Q: Which surface of the bacterial phosphocarrier protein HPr does this antibody Fv cover? The sequences come first, with residues numbered sequentially along each chain.
Target: MTIDNQLGMHARAAARIVRLAEKAKGQVFIEKDGISVDAGSVLDILTLNCPMGCTVTVRAAMAEDKDVVESIERLIKNKFGEPE
Starting design, the first incumbent: VH: EVQLQQPGPVLVKPGASVRMSCKASGYTSAVSLFNWVKQSHGKSLEWIGIILHEFGEAKYNQKFKGKATLTVDTSSSTAYMELNSLTSEDSAVYYCTRQEMVGYSISRIEYWGQGTSVTVSS VL: DVVLTQTPLSLPVNIGDQASISCKSTKSLQNSDGITFLDWYLQKPGQSPQLLIYLASNRASGVPDRFSGSGSGTDFTLKISRVEAEDLGVYYCFQRTHTYTFGSGTKLEIK

Backbone model:
Amino acid sequence: MTIDNQLGMHARAAARIVRLAEKAKGQVFIEKDGISVDAGSVLDILTLNCPMGCTVTVRAAMAEDKDVVESIERLIKNKFGEPE
Amino acid sequence: EVQLQQPGPVLVKPGASVRMSCKASGYTSAVSLFNWVKQSHGKSLEWIGIILHEFGEAKYNQKFKGKATLTVDTSSSTAYMELNSLTSEDSAVYYCTRQEMVGYSISRIEYWGQGTSVTVSS
Amino acid sequence: DVVLTQTPLSLPVNIGDQASISCKSTKSLQNSDGITFLDWYLQKPGQSPQLLIYLASNRASGVPDRFSGSGSGTDFTLKISRVEAEDLGVYYCFQRTHTYTFGSGTKLEIK
């Protein structure tokens, strides 16, 4: 997944990811350049330091959470609901 | 520029709790992070924890889990730390600090309060 | 957990001397983008800490050019080319890659 909003993965964007990840039964991760962080933590997500054009992978520990992963991927694809 | 106001010295009895504030003024960022730092007399700085002002999410140094509780009042740019079950080892100066978000990036710590001196005495 | 070990713990100097302070980390402080989140602070007597250096080598606003930071990975150095009386106090390194940790501190003092 590529971060396509101009402001990148800032705190409000991270908070929206966390709200979706909280619905998961197990852990959900966001990974950048081999570094994996907890998608349930705004603070952890912000440590990835993701500008526009950054590539991330969304991953779940449990197969049951595929729908949560897909919802996070849609959020990213839709630029976190931002017009640009 | 950001200024952080902390209360003056407090004297408390062992076993009690204390809650101290850190009020920010001159705020320009939509999202900010407050840190709390302990300094016992003649000793180094110890990071206690961090809290996101807008969201109230906190992370703690493992040493201070169960001792410190961080909260925020999002409407007033004020962060709080409560220390429970006080002992003489909790006697220290407690600083609040602030970091700003610049887009997707967490900035360095530039802004420090003057510190609140806590003395735990029987 | 990350530990930052500073050496020396006490550094006696004369005014005008060069000073060098080491900070060693148990883990690399470089993130996935190659950015090193190591900052330096000075706490003068009776004052709150003040930022000197951020991201290993960048001077904060208003910090004289006699202060320089260097290093990468796990080994970092703060240098003061000519110590002045206003430079006396305790120096701390600080990492923000793996949660947050302060170094053990180095007291710069007059011989």

A: It covers a patch built from two helices, nearby loops and a strand edge. The heavy chain takes most of it. H:V31 and H:F55 pack on the target's A11, and H:F55 also on its R12 and A15. H:L52 and H:E57 meet V42 and L43, with H:E57 hydrogen bonding to S41, while H:K59 pairs with D44. H:M101 and H:I106 rest on L46, and H:Y104 lies over M9, N49, C50 and P51. The light chain works at the target's K32 and D33, where L:D33 forms a salt bridge with K32. Every structure and every ranking here is computed; nothing has been measured.

Q: Trial 1 makes the change H:Y104H, in CDR-H3. What happens?

A: It ranks level with the incumbent, which stays. The tyrosine packs on the target's M9, N49, C50 and P51. The histidine still packs on C50 and P51, touches G8 and hydrogen bonds to N49, but loses M9. A smaller polar ring probably trades some packing for that bond.

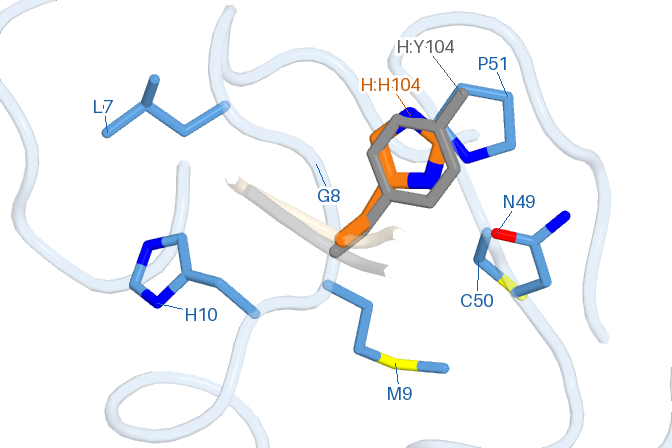
H:Y104H in close-up, with the old side chain gray, the new one orange and target residues including M9, N49, C50 and P51 blue. The close-ups each come from a single predicted structure, whose polar contacts are dashed; the text follows the consensus of the predictions, so the two can differ.

Q: Trial 2 is H:F55Y, in CDR-H2. Does the added hydroxyl matter?

A: There is no real difference in rank, so the incumbent remains. Phenylalanine packs on the target's A11, R12 and A15; tyrosine keeps only A15, and H:I106 loses L46 elsewhere. Since the aromatic ring is retained, the swap is probably a mild one, though the lost contacts alone would suggest a cost.

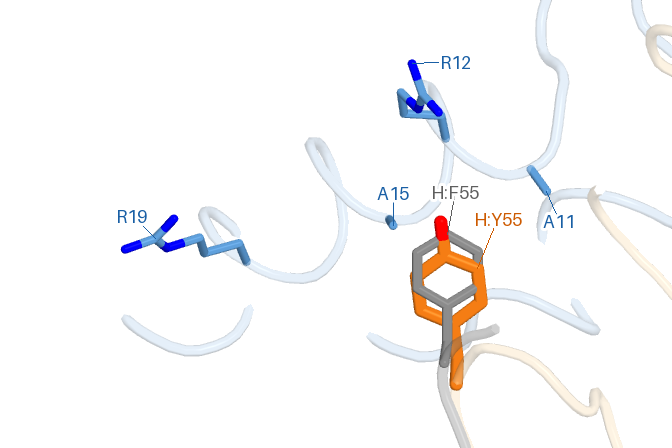
H:F55Y beside the target's A11, R12 and A15.

Q: Trial 3 pairs H:L33F in CDR-H1 with H:G103T in CDR-H3. How does the pair rank?

A: Far lower, and the incumbent stays. H:L33 only grazes the target's L43, and H:G103 sits at the fringe of L7 and H10. With both changed, the model settles on no reliable placement for either residue. Both new side chains are bulkier, so crowding is a possible cause, but the pair can't be separated.

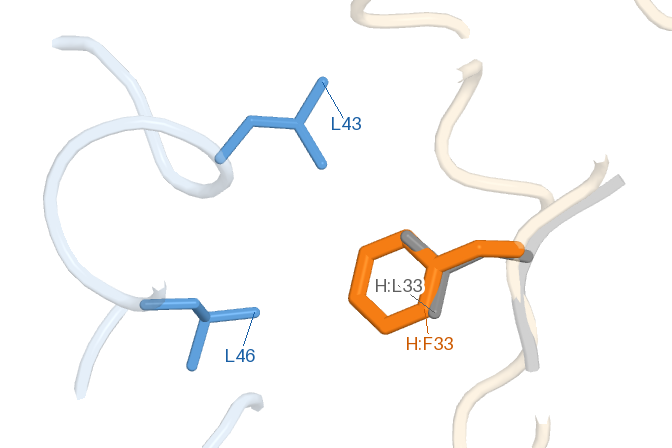
H:L33F near the target's L43 and L46.

Q: Trial 4 shortens an acid in CDR-H2: H:E54D. What does that do?

A: Its rank is essentially unchanged, and the incumbent holds. The glutamate makes only slight contact with the target's R12, and the aspartate has no stable contact. Some packing by H:F55, H:Y104 and H:I106 also drops out. The charge is kept but on a shorter side chain, at a spot that seems to contribute little.

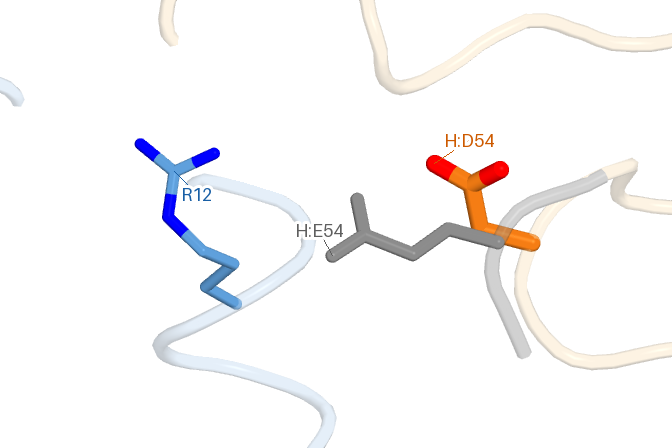
H:E54D and the target's R12.

Q: Trial 5 moves to CDR-L1 with L:S32L. Does a greasy side chain help there?

A: Not noticeably: it ranks on a par with the incumbent, which is kept. The serine packs on the target's D33, and the leucine does too while also reaching I35. The added hydrophobic contact with I35 is plausibly offset by placing leucine against a charged residue.

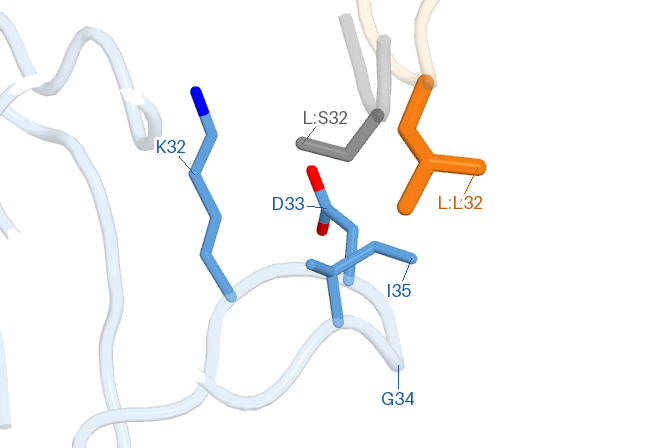
L:S32L near the target's K32, D33 and I35.

Q: Trial 6 combines H:L33Y with H:Y104Q. What is the result?

A: The pair ranks far lower, leaving the incumbent in place. H:L33 brushes the target's L43, whereas H:Y104 packs on M9, N49, C50 and P51. Neither replacement gets a dependable placement. Glutamine gives up the aromatic ring, and tyrosine puts a larger, more polar group at 33; either could be responsible.

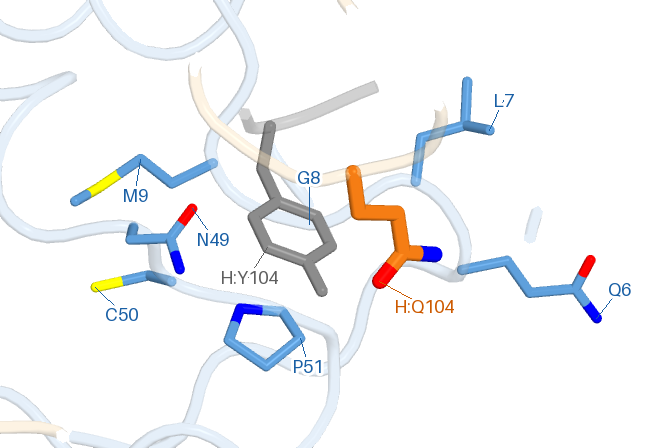
H:Y104Q, laid onto the earlier design's pose, near the target's M9, N49, C50 and P51.

Q: Trial 7 changes H:S105N in CDR-H3 and L:I35A in CDR-L1. How do they fare together?

A: They rank about equal to the incumbent, which stays. H:S105 loses its hydrogen bond to the target's N49, and L:I35 its faint touch on the same residue. The pose shifts, however: H:Y104 gains a backbone-to-backbone hydrogen bond with L7, and L:N31 bonds to K32 and to the backbone of N49. H:F55 loses A11 and R12, and H:I106 loses L46. These gains and losses may roughly cancel.

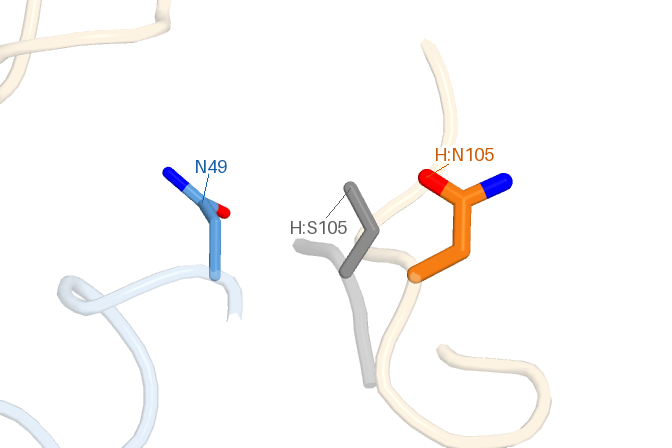
H:S105N and the target's N49.

Q: Trial 8 puts an acid where the CDR-H2 aromatic was: H:F55E. Does it hold?

A: No, it ranks lower, and the incumbent is retained. Phenylalanine packs on the target's A11, R12 and A15, but the glutamate has no trustworthy placement. A charged side chain probably suits the two alanines poorly, even with the positive R12 nearby.

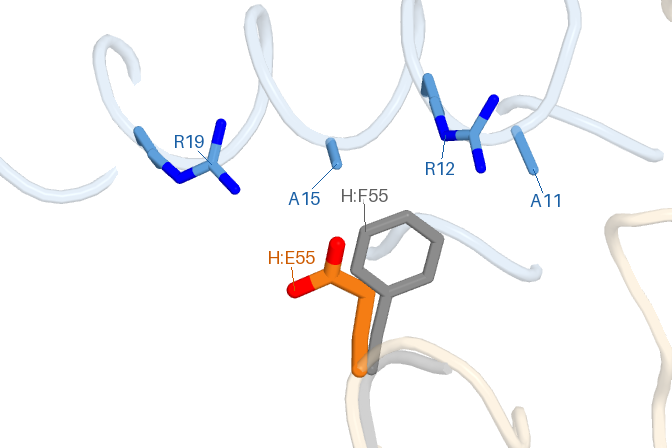
H:F55E, laid onto the earlier design's pose, by the target's A11, R12 and A15.

Q: Trial 9 brings H:L33Y together with H:Y104P. Where does that land?

A: Lower than the incumbent, which carries on. The faint touch of H:L33 on the target's L43 and the packing of H:Y104 on M9, N49, C50 and P51 both give way to uncertain placements. Proline is rigid and lacks the aromatic ring, but with tyrosine at 33 as well, the cause stays open.

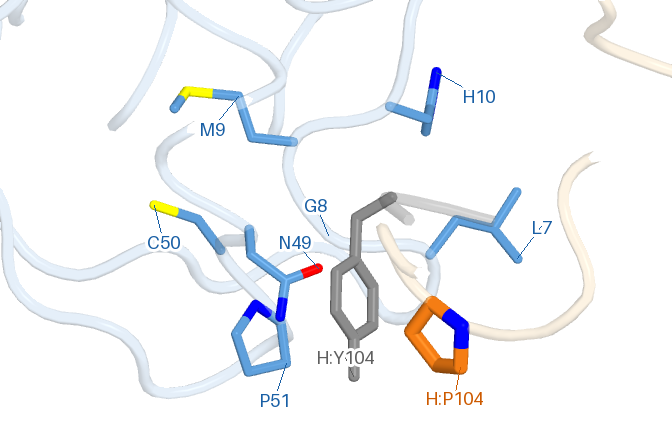
H:Y104P, laid onto the earlier design's pose, near the target's M9, N49, C50 and P51.

Q: Trial 10 joins H:F55Y to L:S32D. What do the predictions say?

A: The rank barely moves, so the incumbent stays. H:Y55 packs on the target's A11 and A15, without the R12 contact of phenylalanine. L:D32 packs on D33 and I35, but sets a negative charge beside the negative D33. That repulsion may cancel what the extra I35 contact offers.

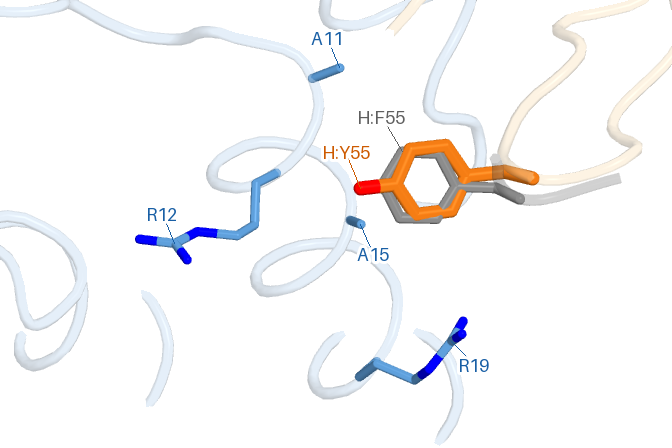
H:F55Y with the target's A11, R12 and A15.

Q: Trial 11 tries H:L33I and H:S105D. Is this pair tolerated?

A: It ranks far lower; the incumbent remains. H:L33 scarcely meets the target's L43, and H:S105 hydrogen bonds to N49. Both replacements lack a settled position. Isoleucine is as greasy as leucine and similar in size, so these contacts don't explain the drop, and the new charge at 105 can't be judged alone.

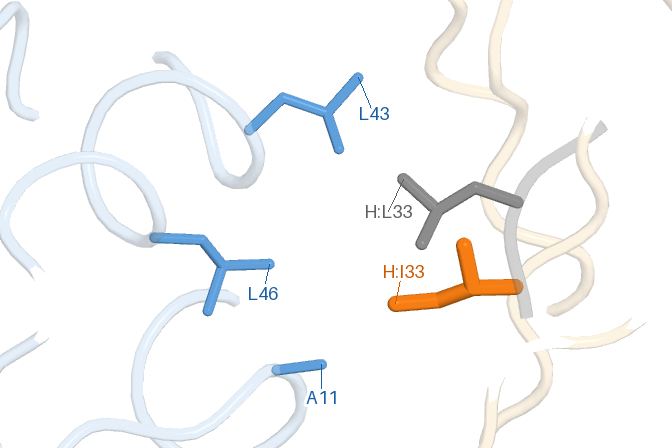
H:L33I near the target's A11, L43 and L46.

Q: Trial 12 sets H:L33M alongside H:G103D. How does it compare?

A: It ranks lower, and the incumbent is kept. H:L33 has its slight contact with the target's L43, and H:G103 a marginal one with L7 and H10; neither new residue is placed with confidence. Methionine is still hydrophobic, so the contacts again leave the cause unclear.

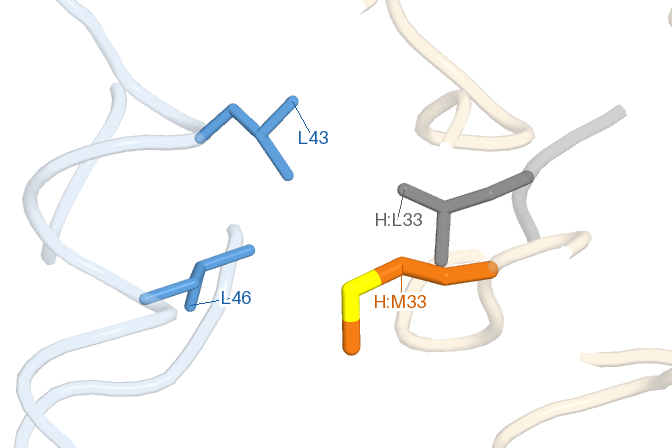
H:L33M near the target's L43 and L46.

Q: Trial 13 strips a side chain from CDR-H3: H:Y104G. What follows?

A: It ranks higher and becomes the incumbent. The tyrosine's packing on the target's M9, N49, C50 and P51 disappears, replaced by backbone-to-backbone hydrogen bonds with L7 and C50. The pose shifts, so H:L52 gains L46, H:F55 exchanges A11 and R12 for V42, and H:I106 gains T47. The like-charge closeness of L:D33 to the target's D33 also goes. With no side chain, glycine probably allows a closer approach.

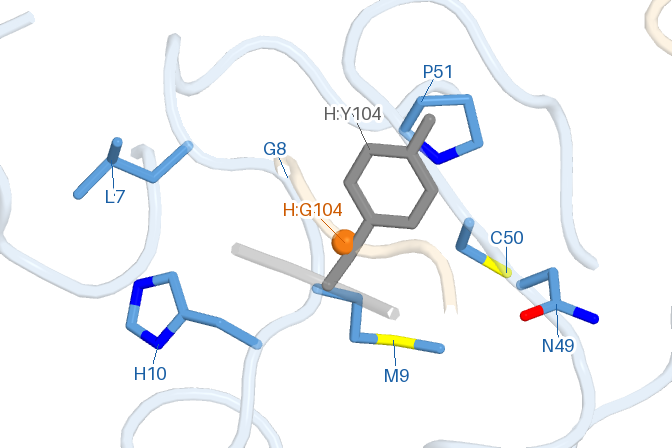
H:Y104G by the target's L7, M9, N49, C50 and P51.

Q: Trial 14 changes two CDR-L1 neighbours, L:N31E and L:S32A. Does that improve the new incumbent?

A: It ranks lower, so H:Y104G is carried on without them. L:E31 gains a salt bridge with the target's K32 but sits near the like-charged D33, while L:D33 loses its own salt bridge with K32. L:A32 keeps the backbone hydrogen bond to D33 and loses the side chain's. L:H98 gains I35, but H:L52 loses L43 and H:E57 loses V42. One salt bridge seems merely to replace another, at added cost.

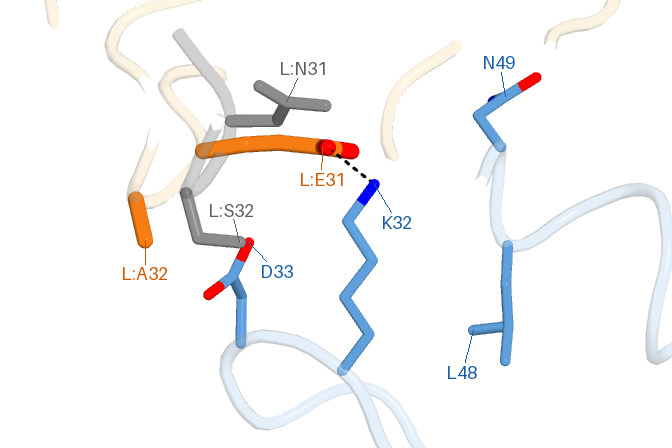
L:N31E and L:S32A near the target's K32, D33 and N49.

Q: Trial 15 enlarges two CDR-H3 residues, H:S105W and H:I106F. What does the added bulk do?

A: The pair ranks far lower, and the incumbent stays. Tryptophan packs on the target's N49 and P51, which serine only grazes, and H:F106 keeps L46, T47 and the backbone hydrogen bond to N49. The losses are in the light chain: L:S32's backbone bond to D33 and L:F37's packing on N49. They seem too small to explain so large a drop.

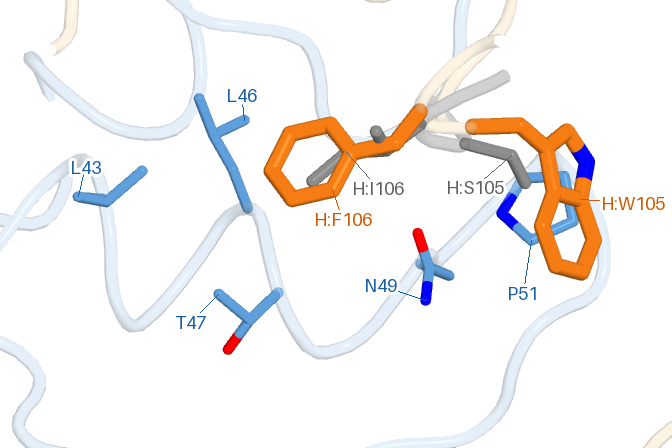
H:S105W and H:I106F near the target's L46, T47, N49 and P51.

Q: Trial 16 takes H:V31F in CDR-H1 with L:S32K in CDR-L1. How do they rank?

A: Far lower, with the incumbent unchanged. H:V31 packs on the target's A11, and L:S32 hydrogen bonds to D33 through both side chain and backbone. Neither replacement is placed reliably. Lysine's charge could suit D33 but not neighbouring K32, and phenylalanine is much larger than valine; the pair can't be untangled.

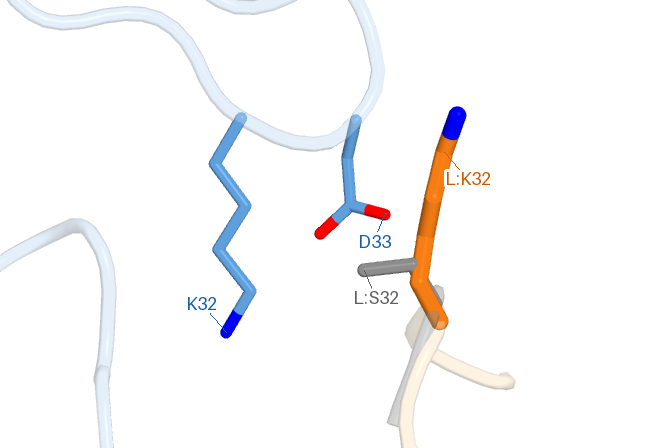
L:S32K, laid onto the earlier design's pose, with the target's K32 and D33.

Q: Trial 17 returns to H:F55Y, now with L:H98Y in CDR-L3. Does the combination change anything?

A: It ranks higher and becomes the incumbent, carrying both changes. H:Y55 keeps the phenylalanine's packing on the target's A15 and V42. L:H98 has no stable contact, while L:Y98 packs on I35, where a larger aromatic ring plausibly suits a hydrophobic residue. That new contact makes L:H98Y the likelier contributor, but no trial isolates it.

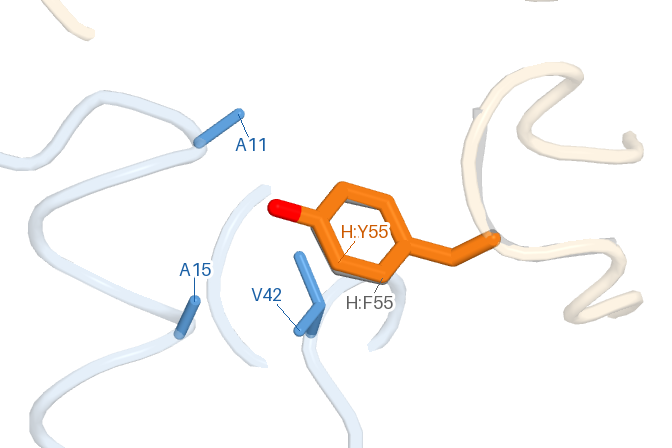
H:F55Y with the target's A11, A15 and V42.

Q: Trial 18 adds one hydroxyl in CDR-L1, L:F37Y. Is it neutral?

A: Far from it: it ranks far lower, and the incumbent stands. Phenylalanine packs on the target's N49, but tyrosine hardly meets it. Nearby, L:S32 loses its backbone hydrogen bond to D33, and L:D33 loses both its salt bridge with K32 and its packing on P51. The extra polar group probably fits poorly here.

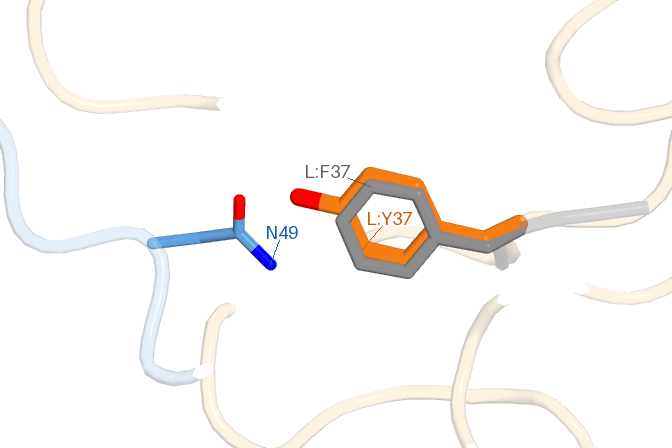
L:F37Y near the target's N49, with the old binder laid onto the new pose.

Q: Which design is best overall, then?

A: The incumbent from trial 17, which differs from the start by H:Y104G, H:F55Y and L:H98Y. It ranks far higher than the starting design, and its modelled interface is moderately confident.
Best design: VH: EVQLQQPGPVLVKPGASVRMSCKASGYTSAVSLFNWVKQSHGKSLEWIGIILHEYGEAKYNQKFKGKATLTVDTSSSTAYMELNSLTSEDSAVYYCTRQEMVGGSISRIEYWGQGTSVTVSS VL: DVVLTQTPLSLPVNIGDQASISCKSTKSLQNSDGITFLDWYLQKPGQSPQLLIYLASNRASGVPDRFSGSGSGTDFTLKISRVEAEDLGVYYCFQRTYTYTFGSGTKLEIK

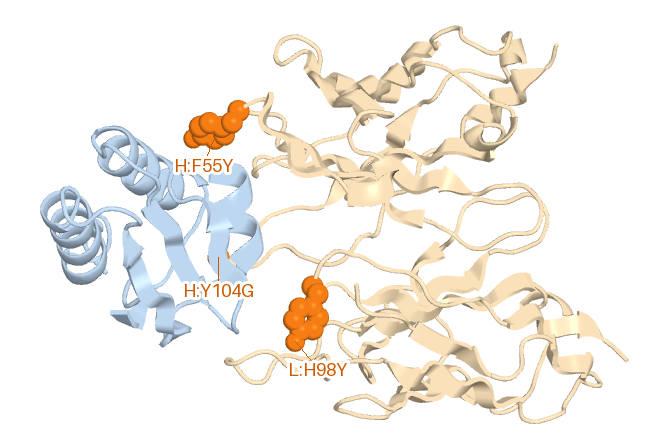
The whole complex, with the target pale blue, the binder pale orange and the side chains that differ from the start as orange spheres.

Q: What does this target want from a binder?

A: The predictions favor a hydrophobic heavy-chain core: H:V31 on the target's A11, H:L52 on V42, L43 and L46, and H:M101 and H:I106 on L46. Position H:55 favors an aromatic, phenylalanine or tyrosine, over an acid. H:E57 suits S41 and the backbone of V42 and L43, though it is never varied here. At H:104, glycine ranks best; histidine is tolerated, and glutamine and proline appear only in pairs that rank lower.

On the light chain, L:D33 answers K32, L:F37 should stay phenylalanine, and an aromatic at L:98 looks useful against I35. L:S32 tolerates leucine, and aspartate in a pair, but gains from neither. What to avoid is an acid at H:55 and, more tentatively, any change at H:L33, since all five pairs that alter it rank lower. Added bulk at H:105 and H:106 together, or an extra acid at L:31, also looks unwise, though those too are tested only in pairs.